# Binder design notes: a LuxR-family response regulator

## The starting design

The target is a two-component transcriptional regulator of the LuxR family from Rhodobacterales; the sequence used may be one domain of it. Family members typically switch genes on or off by binding DNA. The binder is a 92-residue minibinder.

Target sequence: MDRFSLLLCVEHRIYREGLQKALADRPEIRAVLACDGPAHMDRHALDGVDSVLVDVRANPSGDAAASVRTAFAAACGKPVVALGLDRDENALLASVEAGAAACVTVDQSIDDLDIIVQSVLKGDLVCPPRISRLLQEHLLQISYREREVHRLTKLSSREYQILSLLKDSLSNKLIARQLGLEVPTIKNHVHNIIVKLNVQSRTEAAAMLRGAGEALQ

Starting binder: SMEDRRKYVKKVINYPKAVLVLVYLDEDGDAVVRYFKKGEEPVRITIPRGEFENEADVLRVIIDEAARRYGEDVMLVIVVAESEEEAEELLR

Predicted complex (target, then binder):
Amino acid sequence: MDRFSLLLCVEHRIYREGLQKALADRPEIRAVLACDGPAHMDRHALDGVDSVLVDVRANPSGDAAASVRTAFAAACGKPVVALGLDRDENALLASVEAGAAACVTVDQSIDDLDIIVQSVLKGDLVCPPRISRLLQEHLLQISYREREVHRLTKLSSREYQILSLLKDSLSNKLIARQLGLEVPTIKNHVHNIIVKLNVQSRTEAAAMLRGAGEALQ
Amino acid sequence: SMEDRRKYVKKVINYPKAVLVLVYLDEDGDAVVRYFKKGEEPVRITIPRGEFENEADVLRVIIDEAARRYGEDVMLVIVVAESEEEAEELLR
Repeated sequence: MDRFSLLLCVEHRIYREGLQKALADRPEIRAVLACDGPAHMDRHALDGVDSVLVDVRANPSGDAAASVRTAFAAACGKPVVALGLDRDENALLASVEAGAAACVTVDQSIDDLDIIVQSVLKGDLVCPPRISRLLQEHLLQISYREREVHRLTKLSSREYQILSLLKDSLSNKLIARQLGLEVPTIKNHVHNIIVKLNVQSRTEAAAMLRGAGEALQ
Repeated sequence: SMEDRRKYVKKVINYPKAVLVLVYLDEDGDAVVRYFKKGEEPVRITIPRGEFENEADVLRVIIDEAARRYGEDVMLVIVVAESEEEAEELLR
């Protein structure tokens, strides 16, 4: 049985507690952790979390993309799903461009959310045709990013941290110094990253993270 | 696992607000697109290899046909299979 765990980032306490309870009752869900916003995400809390759900309604300026961008930057490769979006096409597009793997609008139910999260975790594309046309020239690259993100979720937070430094072309020696670890420890992590991502080299591993983020910006 | 994927696929097919789209290349390299919506007959279309250059071309056809058949706001779930055989396993 493929049960999954969620980190729910919702600033409004009643919504956070209510949604956490409603999601925790679903059989597909192993655990629902919560925080009171994307700025308060703890990197270590993401170990064991499969997806981050971020509520964008708390931004009264209407800049839903800012909440998504903050969550995406903190998510360590876990897919980010934006909640509470108006059906405004520009807000949906901006959220996807900010890094959302999927969007849940205010008119969608918990049952809709369940399908959307499962689709994201399988690396599948889930969207209405209306939104897909707005993204048409980049849609395949979004789908590639979704599949790449799925592979990246298998990495631990430490492994993702190391992969980010590999993307920046740091040597194992420099990575070890930056993280306060021994070089052989870094080599073992790099090996595990290569195996988990099913690539052939550290260069291919770094390219996977670079391609997933850059190709869709 | 394949069993988990089958359960997920069946859940999508039986969800009234969703359309499952199963897409793969056949042995000739043609793109096969199959649509499943609860309460409607499945639809199968084939896009000949000579009519597309890349995945974006196939996706355009998928989206346009879905919009025409099922509307602009349906939850379209696009699942890429590796082959006809995998597609049949997912549907079993």

Every pose and every binding verdict on this page comes from structure prediction; nothing here has been measured.

In the model, three parts of the binder meet the target. Helix 1 lies near the target's 112-122 helix: Tyr8 hydrogen-bonds to target Ser119 and Asp124, and Lys11 forms salt bridges with target Glu28 and Asp114. Strand 4 runs beside a target strand, with backbone hydrogen bonds from Leu76 to target Cys127 and from Ile78 to target Leu125. Helix 2 sets Ala56, Leu59 and Ile63 against mostly nonpolar target surface, while Asp64 pairs with target Arg133. Between helix 1 and the strands, Tyr15 sits in a loop and hydrogen-bonds to target Asp112.

Each swap below is made on the running best, which at first is this starting design.

## D4H

D4H, applied to this binder, is predicted to yield a binder of the target equivalent to the running best, so the start stays in place. Asp4 is at the beginning of helix 1, with its negative charge close to that of target Asp2. His4 rests against Asp2 instead. Easing a like-charge contact should help in principle, but the gain here is probably too small to register.

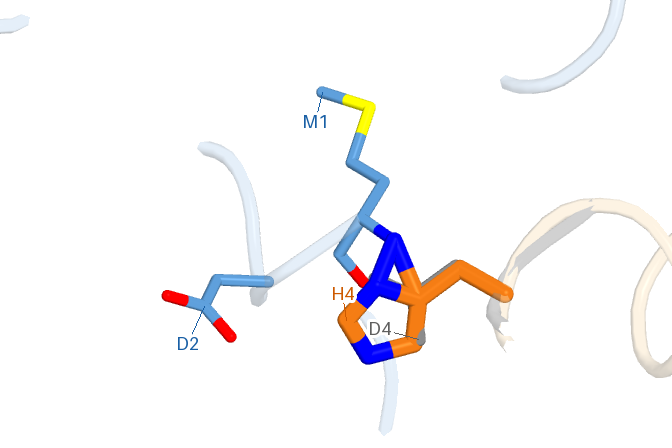
D4H, with the old binder laid onto the new pose: old side chain gray, new one orange, target Met1 and Asp2 blue. In every panel, a dashed line is a polar contact in that particular model; the text goes by what most predictions agree on, which may be fewer bonds.

## E55A

Per the model, binding after E55A, relative to the running best, moves upward, and this design becomes the new running best. Glu55, on helix 2, has no steady partner on the target. Ala55 sits against target Leu140, and nearby Ile63 and Leu76 both gain contact with target Cys127. Some contacts go, including the salt bridge from Asp64 to target Arg133. A likely reason for the net gain is that a small nonpolar side chain suits a leucine better than a charged one does.

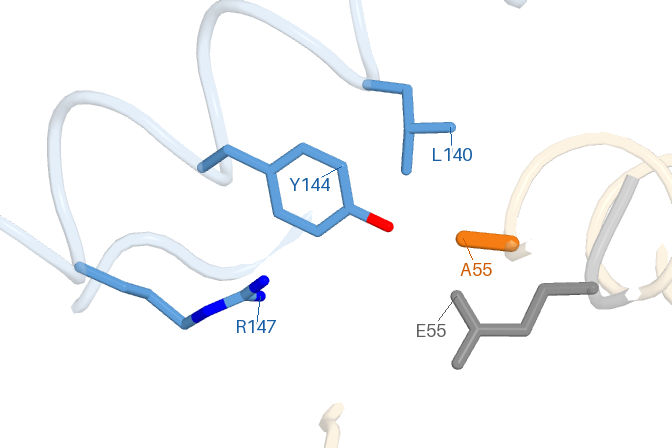
E55A on helix 2, with target Leu140, Tyr144 and Arg147.

## V12E

The V12E mutation is predicted to compromise affinity for the target severely, and it is not carried forward. Val12, on helix 1, makes only marginal contact with target Ile115. With Glu12 the model no longer settles on a trustworthy pose, so there are no new contacts to read. The plausible problem is a negative charge placed beside a nonpolar isoleucine.

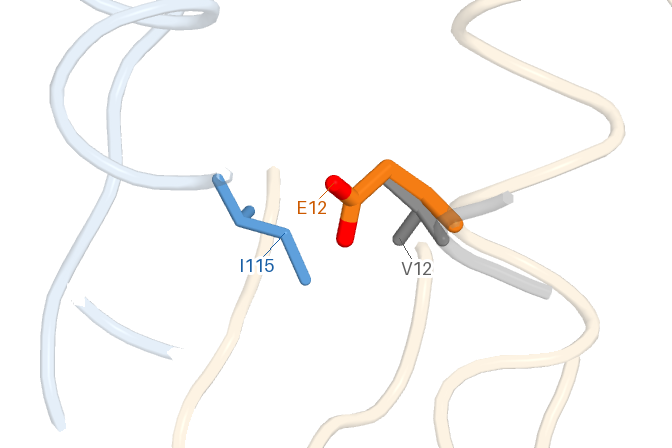
V12E laid onto the earlier design's pose, with target Ile115.

## I78R

With I78R in place, the variant is expected to associate with the target far less readily than the running best, which stays as it was. Ile78 is in strand 4, where its backbone hydrogen-bonds to target Leu125 and its side chain lies against the same residue. Arg78 leaves the model without a reliable pose. A long, charged side chain is probably a poor replacement for one that was resting on a leucine.

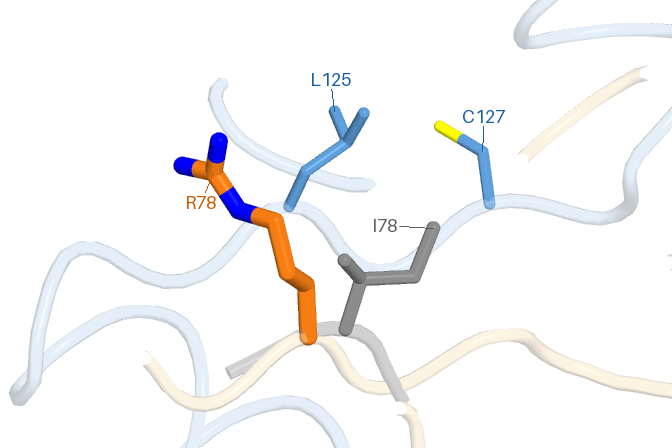
I78R in strand 4, with target Leu125 and Cys127.

## Y8W

Y8W, applied to this binder, yields what the model predicts is a looser binder of the target, and the running best is kept. Tyr8, on helix 1, touches target Gln118, Ser119 and Lys122 and hydrogen-bonds to Ser119 and Asp124. Trp8 keeps the Asp124 bond and adds contact with Ile115, but the Ser119 bond is lost, as are Asp4's contacts with target Met1 and Asp2. The extra aromatic bulk apparently doesn't repay the lost polar contacts.

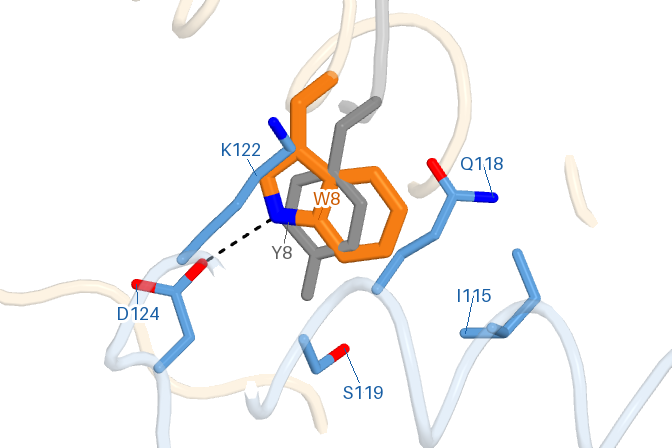
Y8W on helix 1, with target Ile115, Gln118, Ser119, Lys122 and Asp124.

## R60L

Per the model, binding after R60L, relative to the running best, moves downward, so the swap is dropped. Arg60, on helix 2, has its positive charge near that of target Arg133. Leu60 removes that clash and lies against target Gln136, which might look like an improvement. The whole pose shifts, however: Ala55 loses target Leu140 and Leu59 loses Gln136, while Tyr8, Lys11 and Tyr15 each gain a contact. The contacts alone don't settle why the balance is negative.

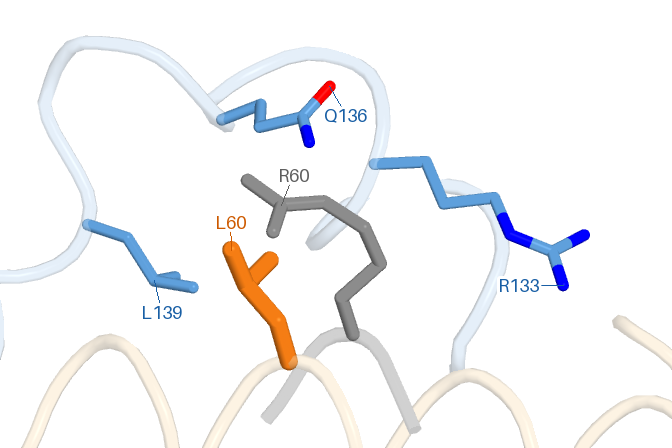
R60L on helix 2, with target Arg133, Gln136 and Leu139.

## D4E

The D4E mutation is predicted to compromise affinity for the target, and the running best is unchanged. In the running best, the Asp4 side chain hydrogen-bonds to the backbone of target Met1 and Asp2, despite sitting close to Asp2's like charge. Glu4 keeps the like charge and still touches Asp2, but loses both hydrogen bonds. The longer side chain seems to keep the drawback of the charge without its benefit.

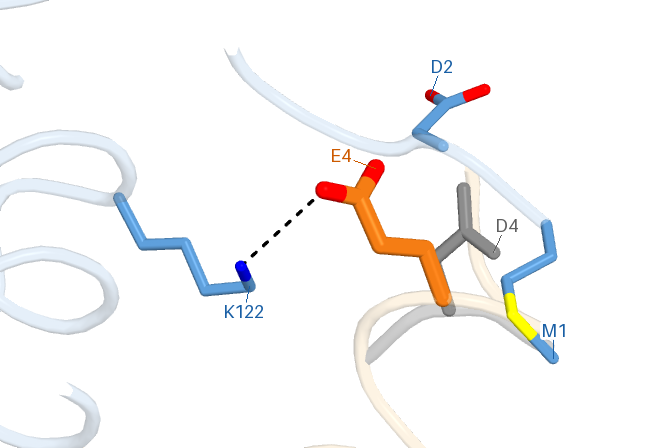
D4E at the start of helix 1, with target Met1, Asp2 and Lys122.

## V77W

Carrying V77W, the binder is modelled as associating with the target far less readily than the running best, so it goes no further. Val77, in strand 4, rests against target Val126. Trp77 leaves no pose the model trusts. The likeliest cause is size: the indole is much larger than the valine it replaces.

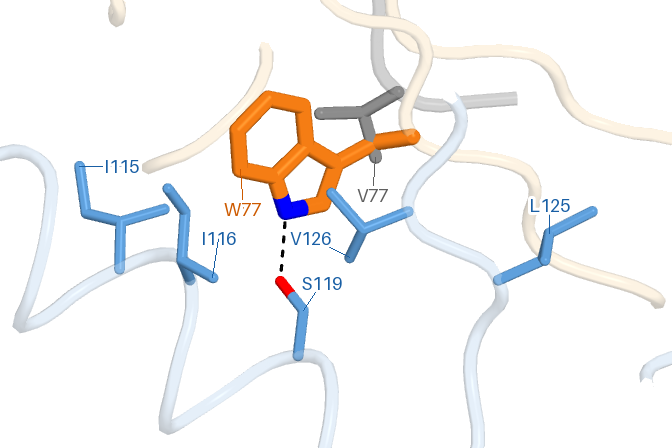
V77W in strand 4, with target Ile115, Ile116, Ser119, Leu125 and Val126.

## L59G

L59G, applied to this binder, is predicted to yield a much looser binder of the target, and the running best stands. Leu59, on helix 2, covers target Leu125 and Gln136. Gly59 has no side chain to do so and only grazes Gln136. Lys11, Tyr15 and Ile63 pick up contacts elsewhere, without rescuing the prediction. Losing the nonpolar side chain probably matters most.

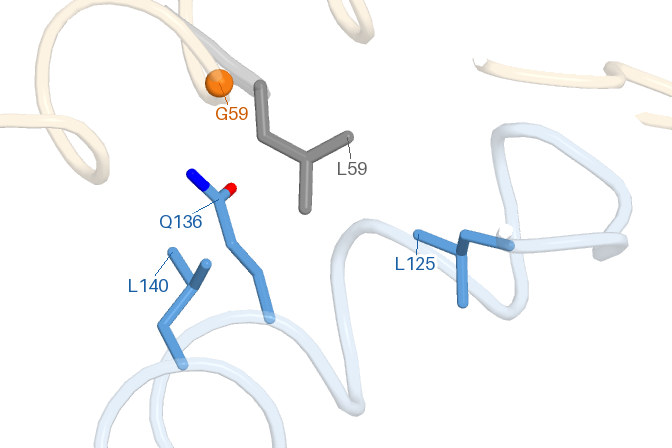
L59G on helix 2, with target Leu125, Gln136 and Leu140.

## Y15F

Per the model, binding after Y15F, relative to the running best, moves sharply downward, and the swap is rejected. Tyr15, in its loop, touches target Asp111, Asp112 and Ile115 and hydrogen-bonds to Asp112. Phe15 is nearly the same size but cannot make that bond, and the model finds no dependable pose. Next to two aspartates, the missing polar group is the natural suspect.

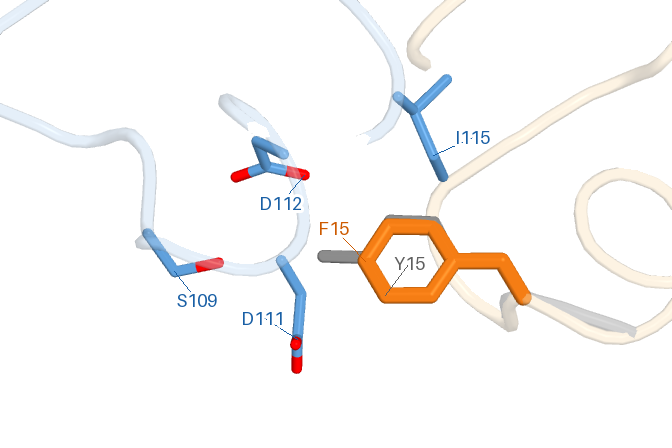
Y15F laid onto the earlier design's pose, with target Ser109, Asp111, Asp112 and Ile115.

## Y15H

The Y15H mutation is predicted to boost affinity for the target, and it becomes part of the running best. His15 keeps the hydrogen bond to target Asp112 and the contact with Ile115, while giving up Asp111. The pose also shifts: binder Arg60 now forms a salt bridge with target Glu137 and Lys11 touches Ile115, but Lys17 loses its salt bridge with Asp112. A smaller ring that stays polar seems to suit this acidic spot, though the shift may account for part of the gain.

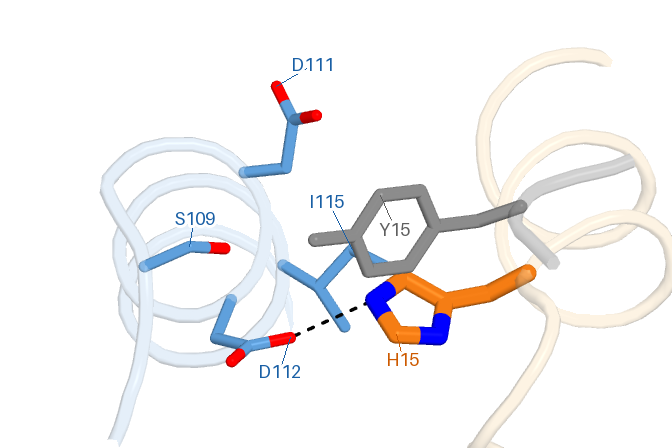
Y15H in the loop after helix 1, with target Ser109, Asp111, Asp112 and Ile115.

## V80M

Bearing V80M, the variant is predicted to associate with the target more readily than the running best, and it takes over that role. Val80, at the end of strand 4, makes only slight contact with target Asp124 and Arg147. Met80 lies firmly against Tyr144 and Arg147. The longer, flexible nonpolar side chain probably reaches surface that valine cannot.

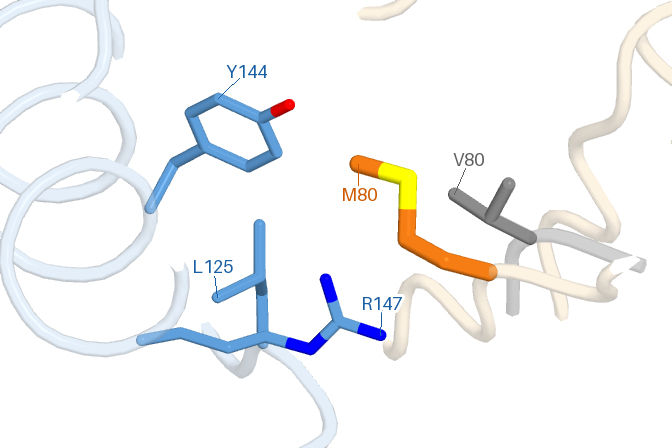
V80M in strand 4, with target Leu125, Tyr144 and Arg147.

## L25S

L25S, applied to this binder, yields a looser binder of the target by the model's reckoning, and the running best is retained. Leu25, in strand 1, sits against target Leu216. Ser25 has no steady contact, and two others vanish: Leu59 with target Gln141, and the Asp64 salt bridge with Arg133. A small polar side chain is likely a weak partner for a leucine.

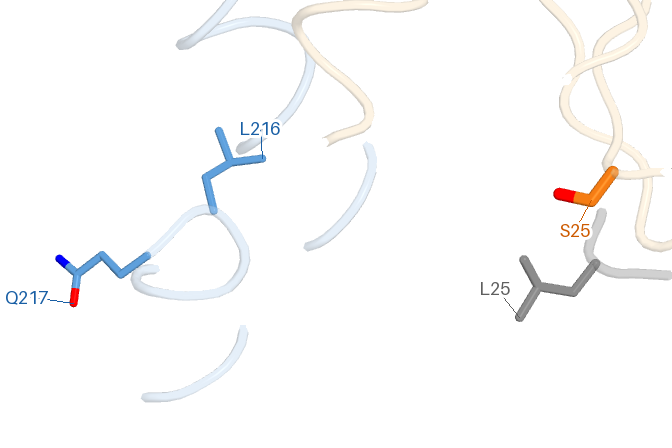
L25S in strand 1, with target Leu216 and Gln217.

## E72L

Per the model, binding after E72L, relative to the running best, moves steeply downward, so the swap is set aside. Glu72, in a loop, shares a backbone-to-backbone hydrogen bond with target Arg130. Leu72 touches Pro129 and Arg130 but loses that bond, and on helix 2 Ala55, Ala56 and Leu59 lose contacts with target Tyr144 and Gln141. Giving up a negative charge beside an arginine may also hurt.

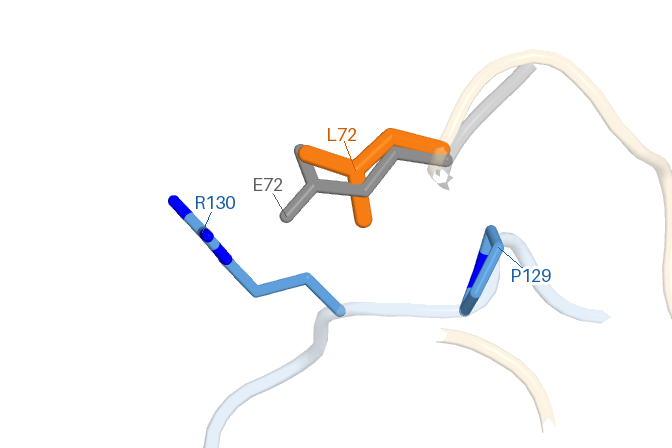
E72L, with the old binder laid onto the new pose, and target Pro129 and Arg130.

## F52V

The F52V mutation is predicted to compromise affinity for the target badly, and the running best is kept. Neither Phe52 nor Val52, in the loop before helix 2, has a steady target contact. Yet the pose shifts: Ala55 loses target Tyr144, Ala56 loses Gln141 and Leu59 loses Leu140. Phe52 may help hold the binder's own shape, but the contacts cannot show this.

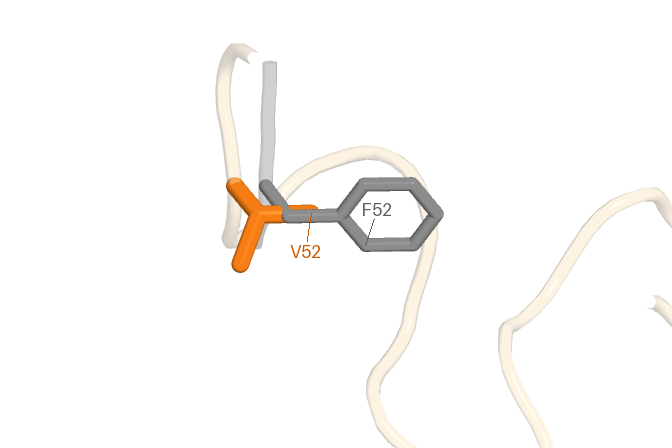
F52V, with the old binder laid onto the new pose; no target residue is close enough to be drawn.

## The final design

The overall best carries E55A, Y15H and V80M, and is predicted to bind far better than the start.

Final binder: SMEDRRKYVKKVINHPKAVLVLVYLDEDGDAVVRYFKKGEEPVRITIPRGEFENAADVLRVIIDEAARRYGEDVMLVIVMAESEEEAEELLR

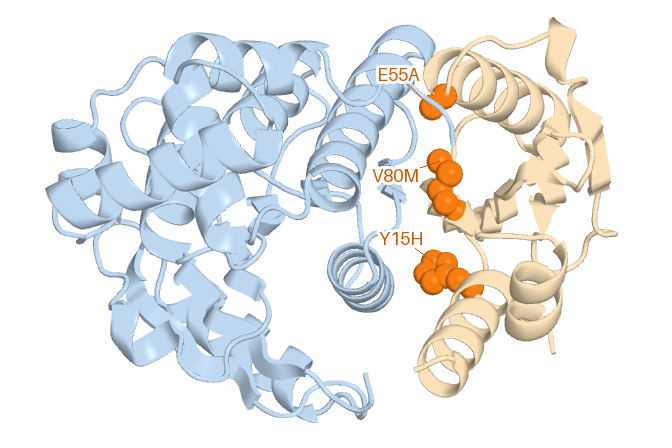
The whole final complex, target pale blue and binder pale orange, with the side chains that differ from the start as orange spheres.

## What this target wants from a binder

The predictions favor a nonpolar core with polar contacts around it. In strand 4, they favor keeping Ile78 and a modest Val77, and a long nonpolar side chain at position 80 to reach target Tyr144 and Arg147. On helix 2, they favor leucine at 59 and a small nonpolar residue at 55. Leu25 is worth keeping against target Leu216, and position 12 should stay free of negative charge.

Near target Asp112, position 15 needs a side chain that can hydrogen-bond: histidine is favored over tyrosine, and phenylalanine does badly. Tyr8 is favored over tryptophan beside target Ser119 and Asp124. At position 4, aspartate is favored over glutamate; histidine matched aspartate, but only in the starting design.

Glu72 and Phe52 also look worth keeping, though the reasons are less certain, and so does Arg60, which pairs with target Glu137 in the final model. What to avoid, on these predictions, is charge or excess bulk in the nonpolar core, and the loss of polar groups facing the target's aspartates.